Biochemist: Which surface does this nanobody cover on its target, the anti-anti-sigma regulatory factor from Rhizorhapis?

Target: MKTINLPDVIDRTVATGLALELSDALGGNDGLIINAAKVRQIGQCGLQLLVSAALTSVRREQSFAIAEPSDAFAGAVRIAGLQRHLSGHAVQAL

Starting nanobody: DVQLVESGGGLVQPGGSLRLSCAASGRTDGIVYMGWFRQAPGKEREFVVAISLSGSTYDAVSLEGRFTISRDNAKNTVYLQINSLRPEDTAVYYCASIGFTQSPSGSMWRPTVYWGQGTLVTVSS

In silico complex, binder last:
Amino acid sequence: MKTINLPDVIDRTVATGLALELSDALGGNDGLIINAAKVRQIGQCGLQLLVSAALTSVRREQSFAIAEPSDAFAGAVRIAGLQRHLSGHAVQAL
Amino acid sequence: DVQLVESGGGLVQPGGSLRLSCAASGRTDGIVYMGWFRQAPGKEREFVVAISLSGSTYDAVSLEGRFTISRDNAKNTVYLQINSLRPEDTAVYYCASIGFTQSPSGSMWRPTVYWGQGTLVTVSS
Repeated sequence: MKTINLPDVIDRTVATGLALELSDALGGNDGLIINAAKVRQIGQCGLQLLVSAALTSVRREQSFAIAEPSDAFAGAVRIAGLQRHLSGHAVQAL
Repeated sequence: DVQLVESGGGLVQPGGSLRLSCAASGRTDGIVYMGWFRQAPGKEREFVVAISLSGSTYDAVSLEGRFTISRDNAKNTVYLQINSLRPEDTAVYYCASIGFTQSPSGSMWRPTVYWGQGTLVTVSS
């Protein structure tokens, strides 16, 4: 079991290092926990990396979880879903 | 919570093409990917292709670009275009949606896959 602790701000520069860290962690068979407790801000690049890691874990039947998501993290994920809905979409009020 | 309905499977000759459709309904607001898996006779289910919320596509390298995914966000529908069909493409093709499900406390988010019933593609001369 590997744990990656997300920093408080995940911008494009941090996302480059995160991509390498995720790639390395996914190369193992141990499963992956992403700790999002400290996240105050995460951009779309960072979110797409985490979602891609989740897809890879599903494809390989390896466990994946996001632990302790902060309110900011949860909000960013919700906004990403709303952008999909607004562009072609089930309305947020479904 | 998510219902997936595939269509478009059938019998085709080698070299032919098919277009599969998958319409999603229900609790679709949590979906982060939609995509396709397939299971050939006697083999394990394998990933084919997926498309993200942003339109980024992810495909299995071994399929050499013969499989193209697209989506219609207004209809919550993804399409799989399969070209240059070969006998080894014979399989049941499953539509999948991938989203996060929260534990009751919200302290753990895990990816959850919802599956369609599958549509059979048979490639035979």

Structural biologist: A largely hydrophobic face of helices and an adjoining strand, running from the target's Val51 and Leu55 across to Phe64, Ile66 and Val77, with Gln48, Arg59 and Arg84 around it. Numbering is sequential along each chain, with no antibody scheme. All structures and binding effects here are computed, and none is measured.

Biochemist: How does the nanobody respond to p.Ser54Tyr + p.Gly106Leu, in CDR2 and CDR3?

Structural biologist: The pair is predicted to be neutral, so the parent sequence stays. Ser54 hydrogen-bonds to the target's Gln48, whereas tyrosine rests against Gln44 and Gln48 in a shifted pose. Leu106, like the glycine, only grazes the target's Pro69. Gains and losses may cancel.

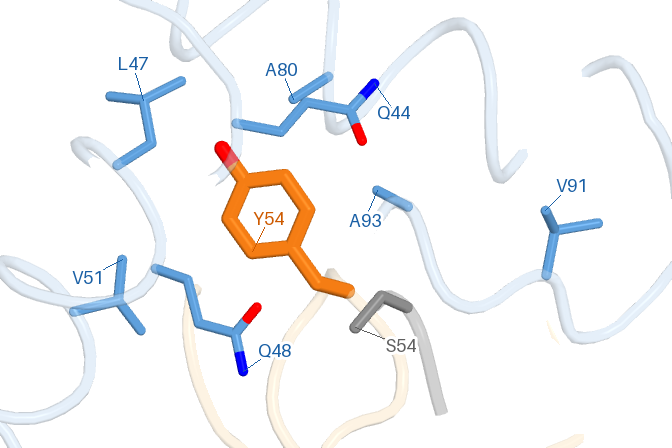
The p.Ser54Tyr site near target Gln44 and Gln48, with the old side chain gray, the new one orange and target residues blue. Dashes in these pictures mark polar contacts in a single prediction; the description keeps to bonds found in a majority of the models.

Biochemist: What about p.Gly106Gln?

Structural biologist: It is predicted to be deleterious, and the nanobody can no longer be placed reliably. Glycine's flexibility may suit this loop, but leucine is tolerated in the preceding pair, so bulk alone is an unlikely explanation.

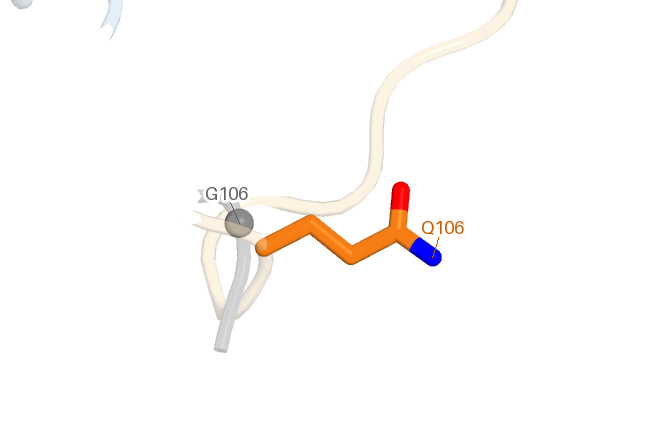
The p.Gly106Gln site, with no target residue close enough to draw.

Biochemist: And p.Ile31Val, in CDR1?

Structural biologist: It is predicted to be harmless, with no gain worth keeping. Both side chains just brush the target's Arg84, so the missing carbon probably contributes little.

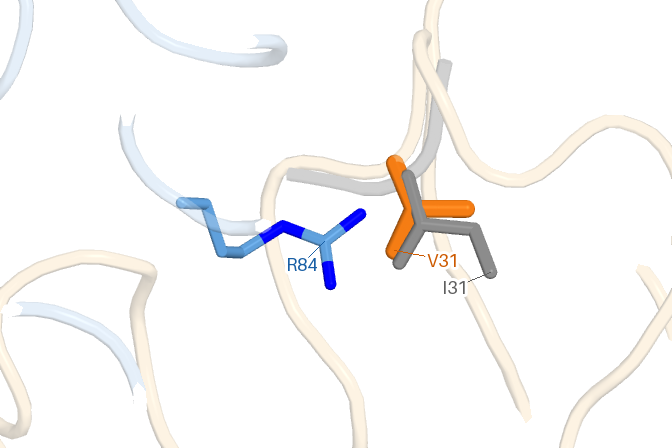
The p.Ile31Val site beside target Arg84.

Biochemist: What does p.Gly106Ser + p.Ser107Asp do?

Structural biologist: It is predicted to destabilize the complex severely. Ser107 normally forms a backbone-to-backbone hydrogen bond with the target's Glu68, and the mutant has no dependable pose. Aspartate might repel that glutamate, though either substitution could contribute.

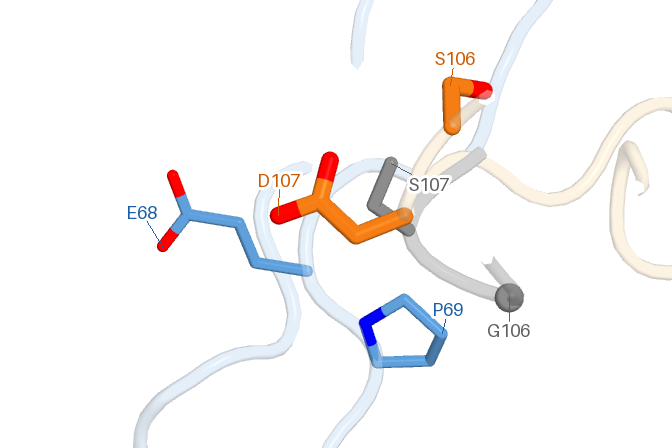
The p.Gly106Ser + p.Ser107Asp sites with target Glu68 and Pro69.

Biochemist: And p.Gly106Ser alone?

Structural biologist: It is predicted to be harmful, though less so than the pair, suggesting that Asp107 adds its own cost. The pose is again uncertain, and glycine's faint contact with the target's Pro69 doesn't explain why.

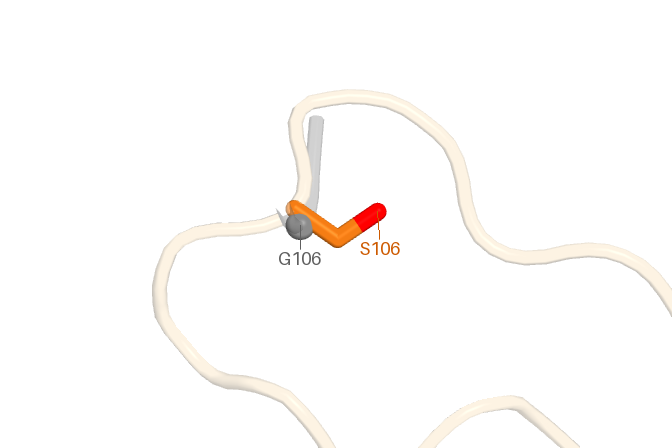
The p.Gly106Ser site, with no target residue within drawing range.

Biochemist: How does p.Gly30Asp fare in CDR1?

Structural biologist: It is predicted to be neutral and isn't kept. Glycine skims the target's Arg84, but aspartate finds no lasting partner, despite its complementary charge. The pose shifts, bringing the nanobody's Ile98 against target Val51 and Ala54, while its Leu53 trades packing against Ala80 for a backbone hydrogen bond.

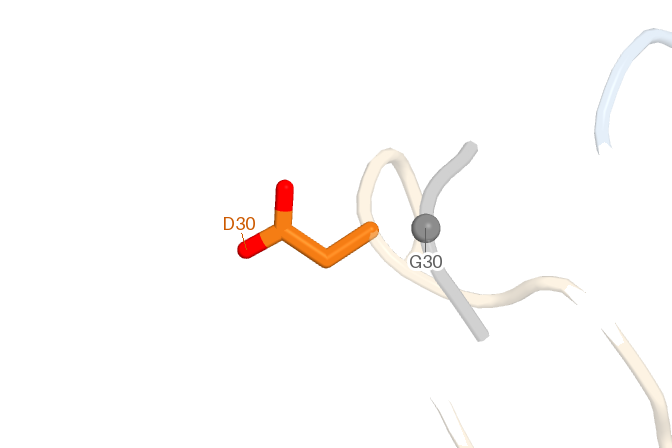
The p.Gly30Asp site, with no target residue near enough to show.

Biochemist: What happens with p.Ser107Leu?

Structural biologist: It is predicted to be strongly deleterious, leaving the binding mode unresolved. Serine's bond to the target's Glu68 uses only backbone, but a larger side chain may crowd that close approach, which could apply to aspartate too.

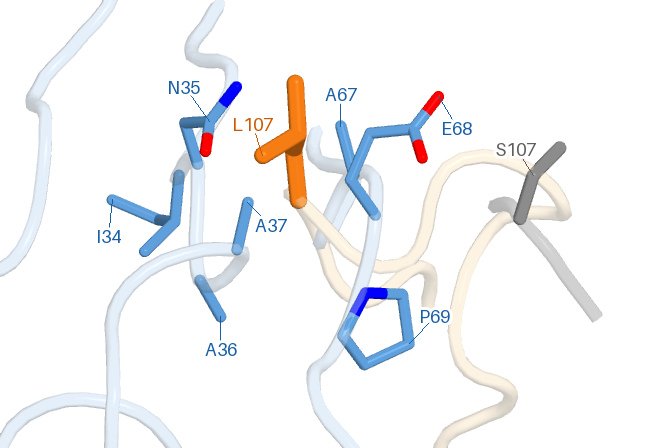
An overlay of p.Ser107Leu near target Ala67, Glu68 and Pro69.

Biochemist: And p.Leu53Glu + p.Ser107Leu, which also changes CDR2?

Structural biologist: This mutant is predicted to destabilize the complex greatly. Leu53 normally lies against the target's Ala80, Gly81 and Arg84, and no trustworthy pose remains. Since Leu107 is so damaging alone, glutamate's effect can't be read.

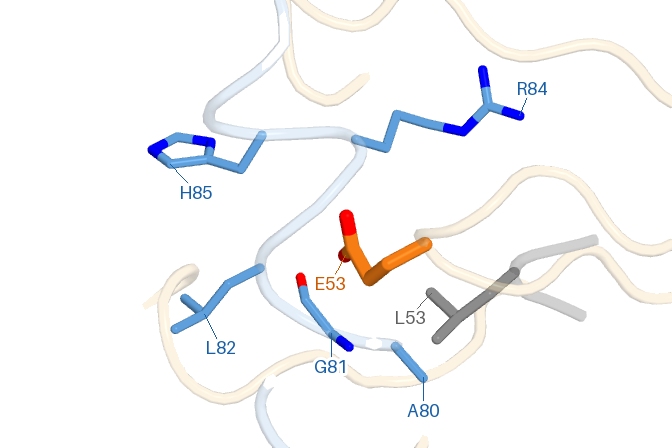
The p.Leu53Glu site with target Ala80, Gly81 and Arg84.

Biochemist: What about p.Ile31Leu + p.Gly106Arg?

Structural biologist: It is predicted to be very harmful, with no reliable placement. The original residues only skirt the target's Arg84 and Pro69, respectively. Other polar replacements of Gly106 make arginine the likelier cause, but it isn't isolated.

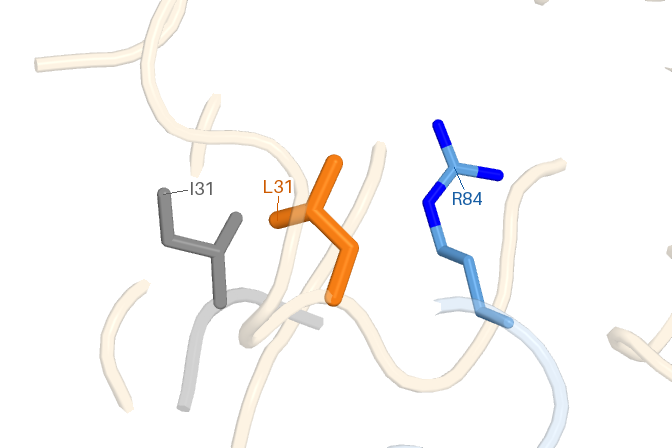
The p.Ile31Leu site beside target Arg84.

Biochemist: How does p.Ile31Phe do?

Structural biologist: It is predicted to be beneficial and becomes the parent sequence. Isoleucine brushes the target's Arg84, yet phenylalanine makes no persistent target contact. The pose shifts: the nanobody's Tyr33 reaches target Leu82, and its framework Glu44 forms salt bridges with Arg59 and Arg60. Its Thr28 loses a hydrogen bond to Arg84, and its Leu53 leaves Ala80. The ring may act indirectly, by reshaping CDR1.

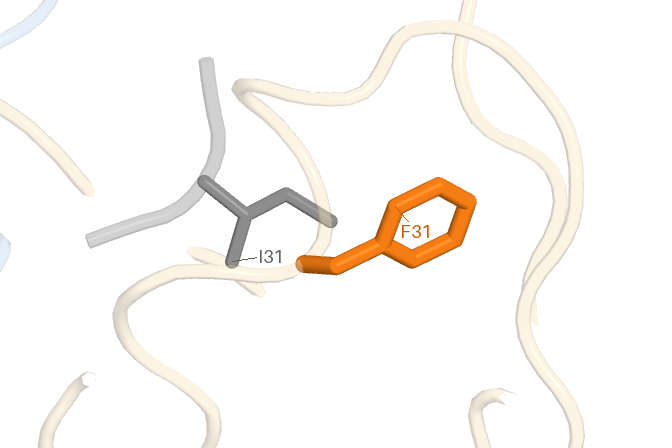
An overlay of p.Ile31Phe, with no target residue close enough to draw.

Biochemist: What does p.Phe100Gln + p.Thr101Phe do in CDR3?

Structural biologist: It is predicted to be severely deleterious, and the pose becomes uncertain. Phe100 sits against the target's Ala54, Phe64 and Ile66, its backbone bonding to Leu82 and Arg84, while Thr101 only grazes Arg84 and Leu86. Polar glutamine probably suits that hydrophobic patch poorly, although the new ring could also interfere.

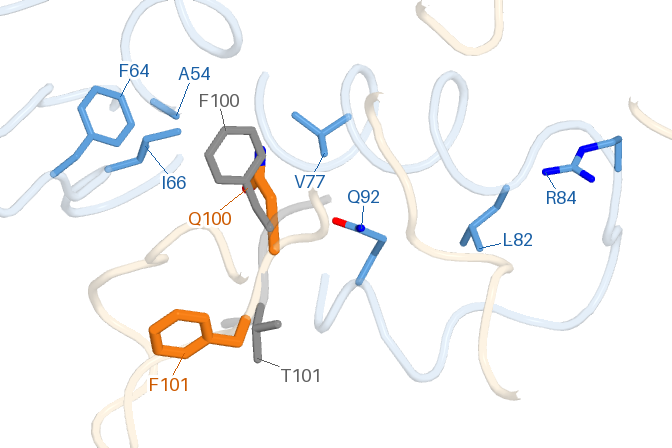
The p.Phe100Gln + p.Thr101Phe sites with target Ala54, Phe64, Ile66 and Arg84.

Biochemist: And p.Arg110Lys, further along that loop?

Structural biologist: It is predicted to be harmless, and the parent sequence stands. Arginine leans on the target's Ala65, while lysine touches Phe64 and Ala65 lightly. The charge is preserved, and the looser contact seems to cost little.

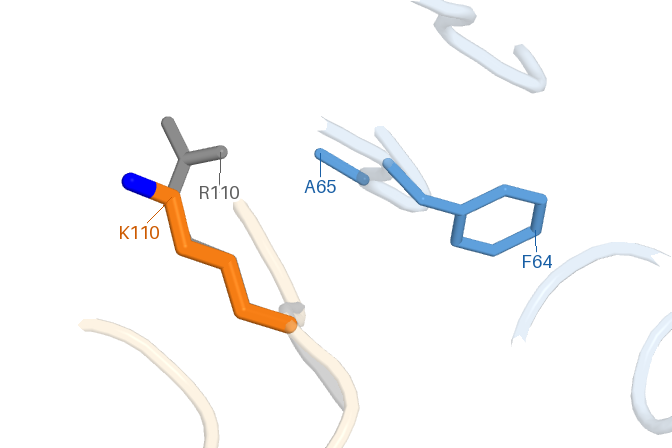
The p.Arg110Lys site with target Phe64 and Ala65.

Biochemist: What about p.Gly99Leu, also in CDR3?

Structural biologist: It is predicted to destabilize the complex greatly, leaving no credible pose. Glycine passes lightly by the target's Leu82 and Arg84. Leucine may lack room there, or distort the backbone that positions the neighbouring Phe100.

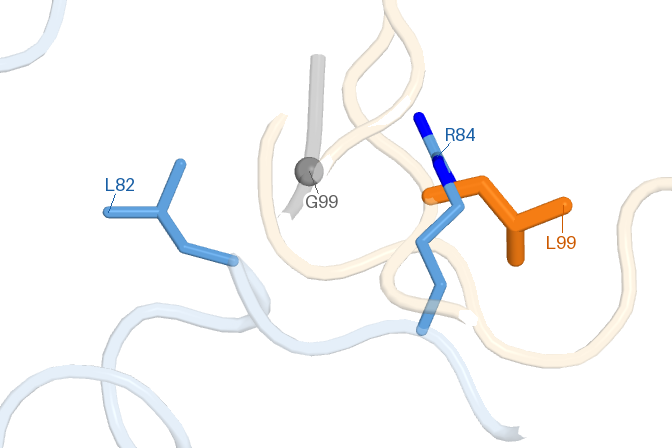
An overlay of p.Gly99Leu near target Leu82 and Arg84.

Biochemist: What comes of p.Ser54Phe?

Structural biologist: It is predicted to stabilize the complex and is carried forward. In the current parent, Ser54 has no stable partner, whereas phenylalanine nestles against the target's Gln44, Leu47, Gln48 and Ala80, plausibly burying more surface. As the pose shifts, the nanobody's Tyr33 leaves Leu82 and hydrogen-bonds to the backbone of target Val51 and Ser52. The earlier tyrosine comes with another substitution and a different parent, so the rings can't be compared directly.

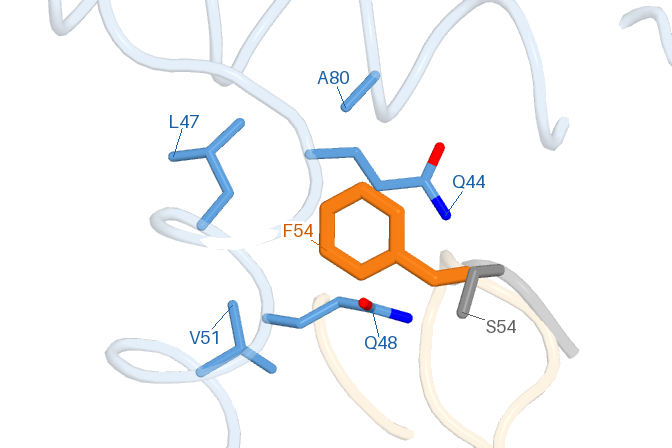
An overlay of p.Ser54Phe with target Gln44, Leu47, Gln48 and Ala80.

Biochemist: And p.Phe100Trp?

Structural biologist: It is predicted to be neutral, so phenylalanine stays. Tryptophan covers the same target residues, Ala54, Phe64 and Ile66, while some contacts elsewhere lapse, including the nanobody's Trp109 against Ile66. The patch seems to accept a larger ring without rewarding it.

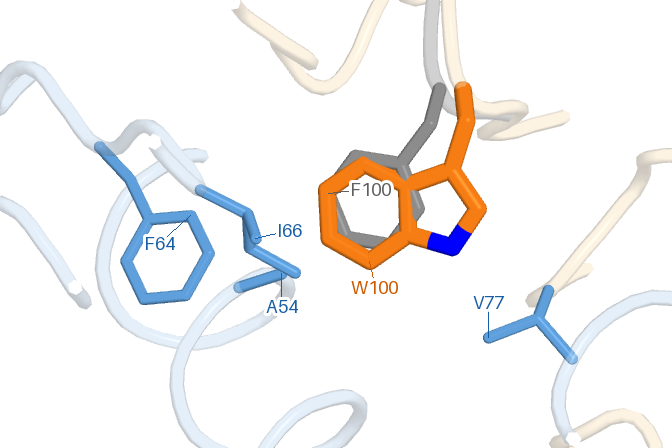
The p.Phe100Trp site with target Ala54, Phe64 and Ile66.

Biochemist: How does p.Asp29Tyr fare in CDR1?

Structural biologist: It is predicted to be harmful. Aspartate lightly touches the target's Gly81 and Arg84, while tyrosine holds no contact, and the nanobody's Leu53 comes away from target Val51. Losing a negative charge near Arg84 may matter, although no salt bridge is modelled.

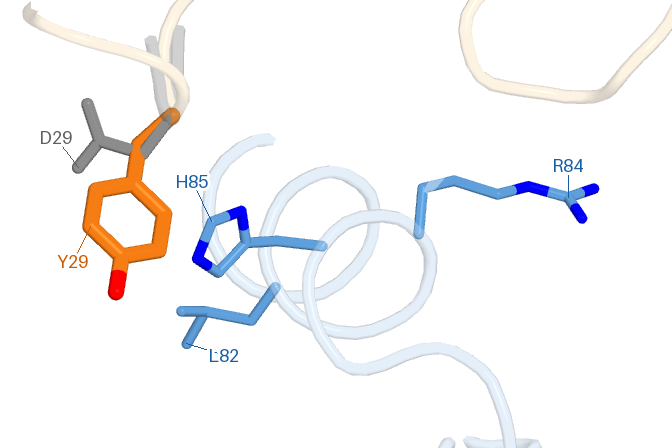
The p.Asp29Tyr site with target Leu82, Arg84 and His85.

Biochemist: What about p.Leu53Trp + p.Tyr58Glu, both in CDR2?

Structural biologist: The pair is predicted to be strongly beneficial and becomes the parent sequence. Leucine reaches the target's Val51 and Ala80, and the broader tryptophan adds Val77 and Arg84. Glutamate keeps tyrosine's contact with target Leu55 and adds a hydrogen bond to target Ser52. The nanobody's Tyr33 gives up its bonds to the target backbone and, along with the nanobody's own Ser52, bonds to Gln48 in place of Ser56. Fuller packing and better polar pairing may both help, but neither substitution is isolated.

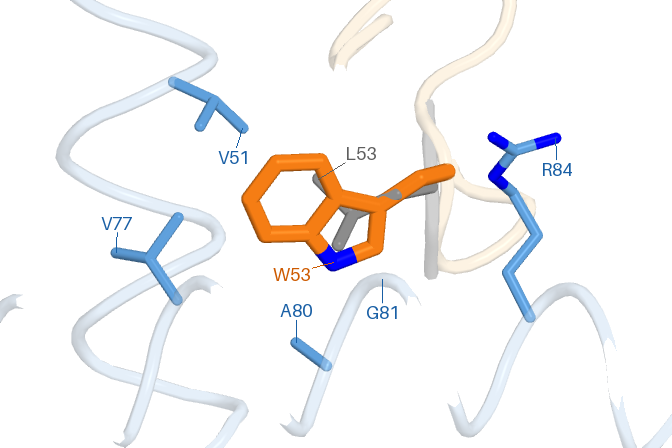
The p.Leu53Trp site with target Val51, Val77, Ala80 and Arg84.

Biochemist: And p.Ser52Met, in the same nanobody loop?

Structural biologist: It is predicted to be highly deleterious. Serine's hydrogen bond to the target's Gln48 gives way to methionine pressing against Gln44, Gln48 and Ala80. The pose shifts, and the nanobody's Val32 loses target Val51 while its Thr28 loses Arg84. The longer side chain probably displaces a well-fitted arrangement.

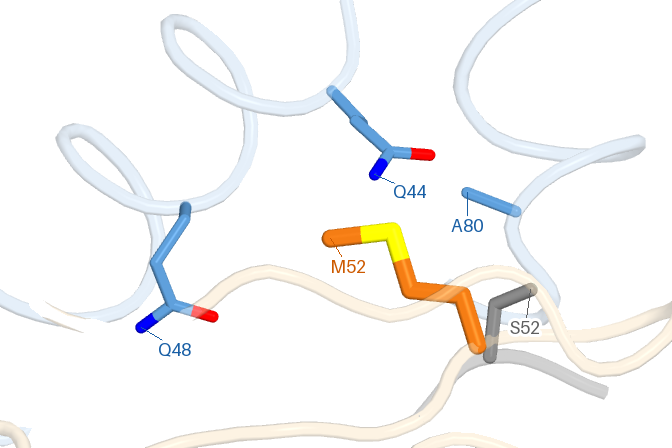
An overlay of p.Ser52Met with target Gln44, Gln48 and Ala80.

Biochemist: Which design comes out best overall?

Structural biologist: The one carrying p.Ile31Phe + p.Leu53Trp + p.Ser54Phe + p.Tyr58Glu. It is predicted to bind far better than the starting nanobody, and its interface is modelled with confidence.

Final nanobody: DVQLVESGGGLVQPGGSLRLSCAASGRTDGFVYMGWFRQAPGKEREFVVAISWFGSTEDAVSLEGRFTISRDNAKNTVYLQINSLRPEDTAVYYCASIGFTQSPSGSMWRPTVYWGQGTLVTVSS

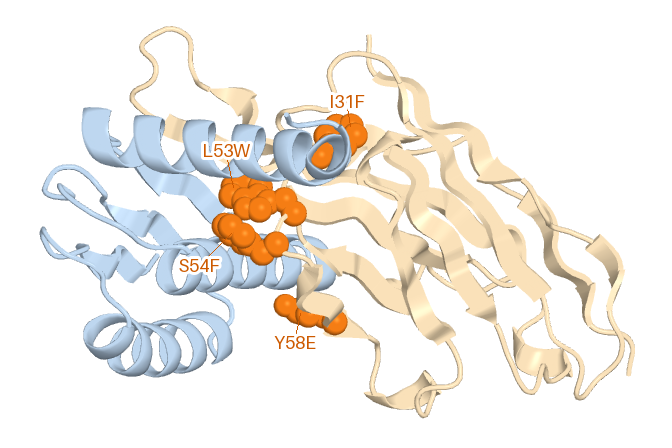
The whole final complex, with the target pale blue, the nanobody pale orange and side chains that differ from the start as orange spheres.

Biochemist: So what does this target want from a binder?

Structural biologist: The predictions favor aromatic side chains over its hydrophobic face. In CDR3, Phe100, or equally tryptophan, covers the target's Ala54, Phe64 and Ile66. Trp109, never varied, spans Ile66, Pro69, Phe73, Ala74 and Val77, and it and Ser107 pair with the target's backbone. In CDR2, Phe54 covers the target's Leu47 and Ala80, and Trp53, favored together with Glu58, reaches from Val51 to Arg84.

Around these, the models favor polar partners: the nanobody's Ser52 and Tyr33 for target Gln48, and its Glu58 for target Ser52. In CDR1, they prefer Asp29 to tyrosine, and they favor Phe31, apparently for an indirect effect.

They disfavor bulky replacements for the nanobody's Ser52, Gly99 and Ser107, polar side chains at 106, and probably aspartate at 107 or the loss of the ring at 100. Added bulk is predicted to pay where there is open target surface to cover, while small residues are best kept where a loop approaches closely.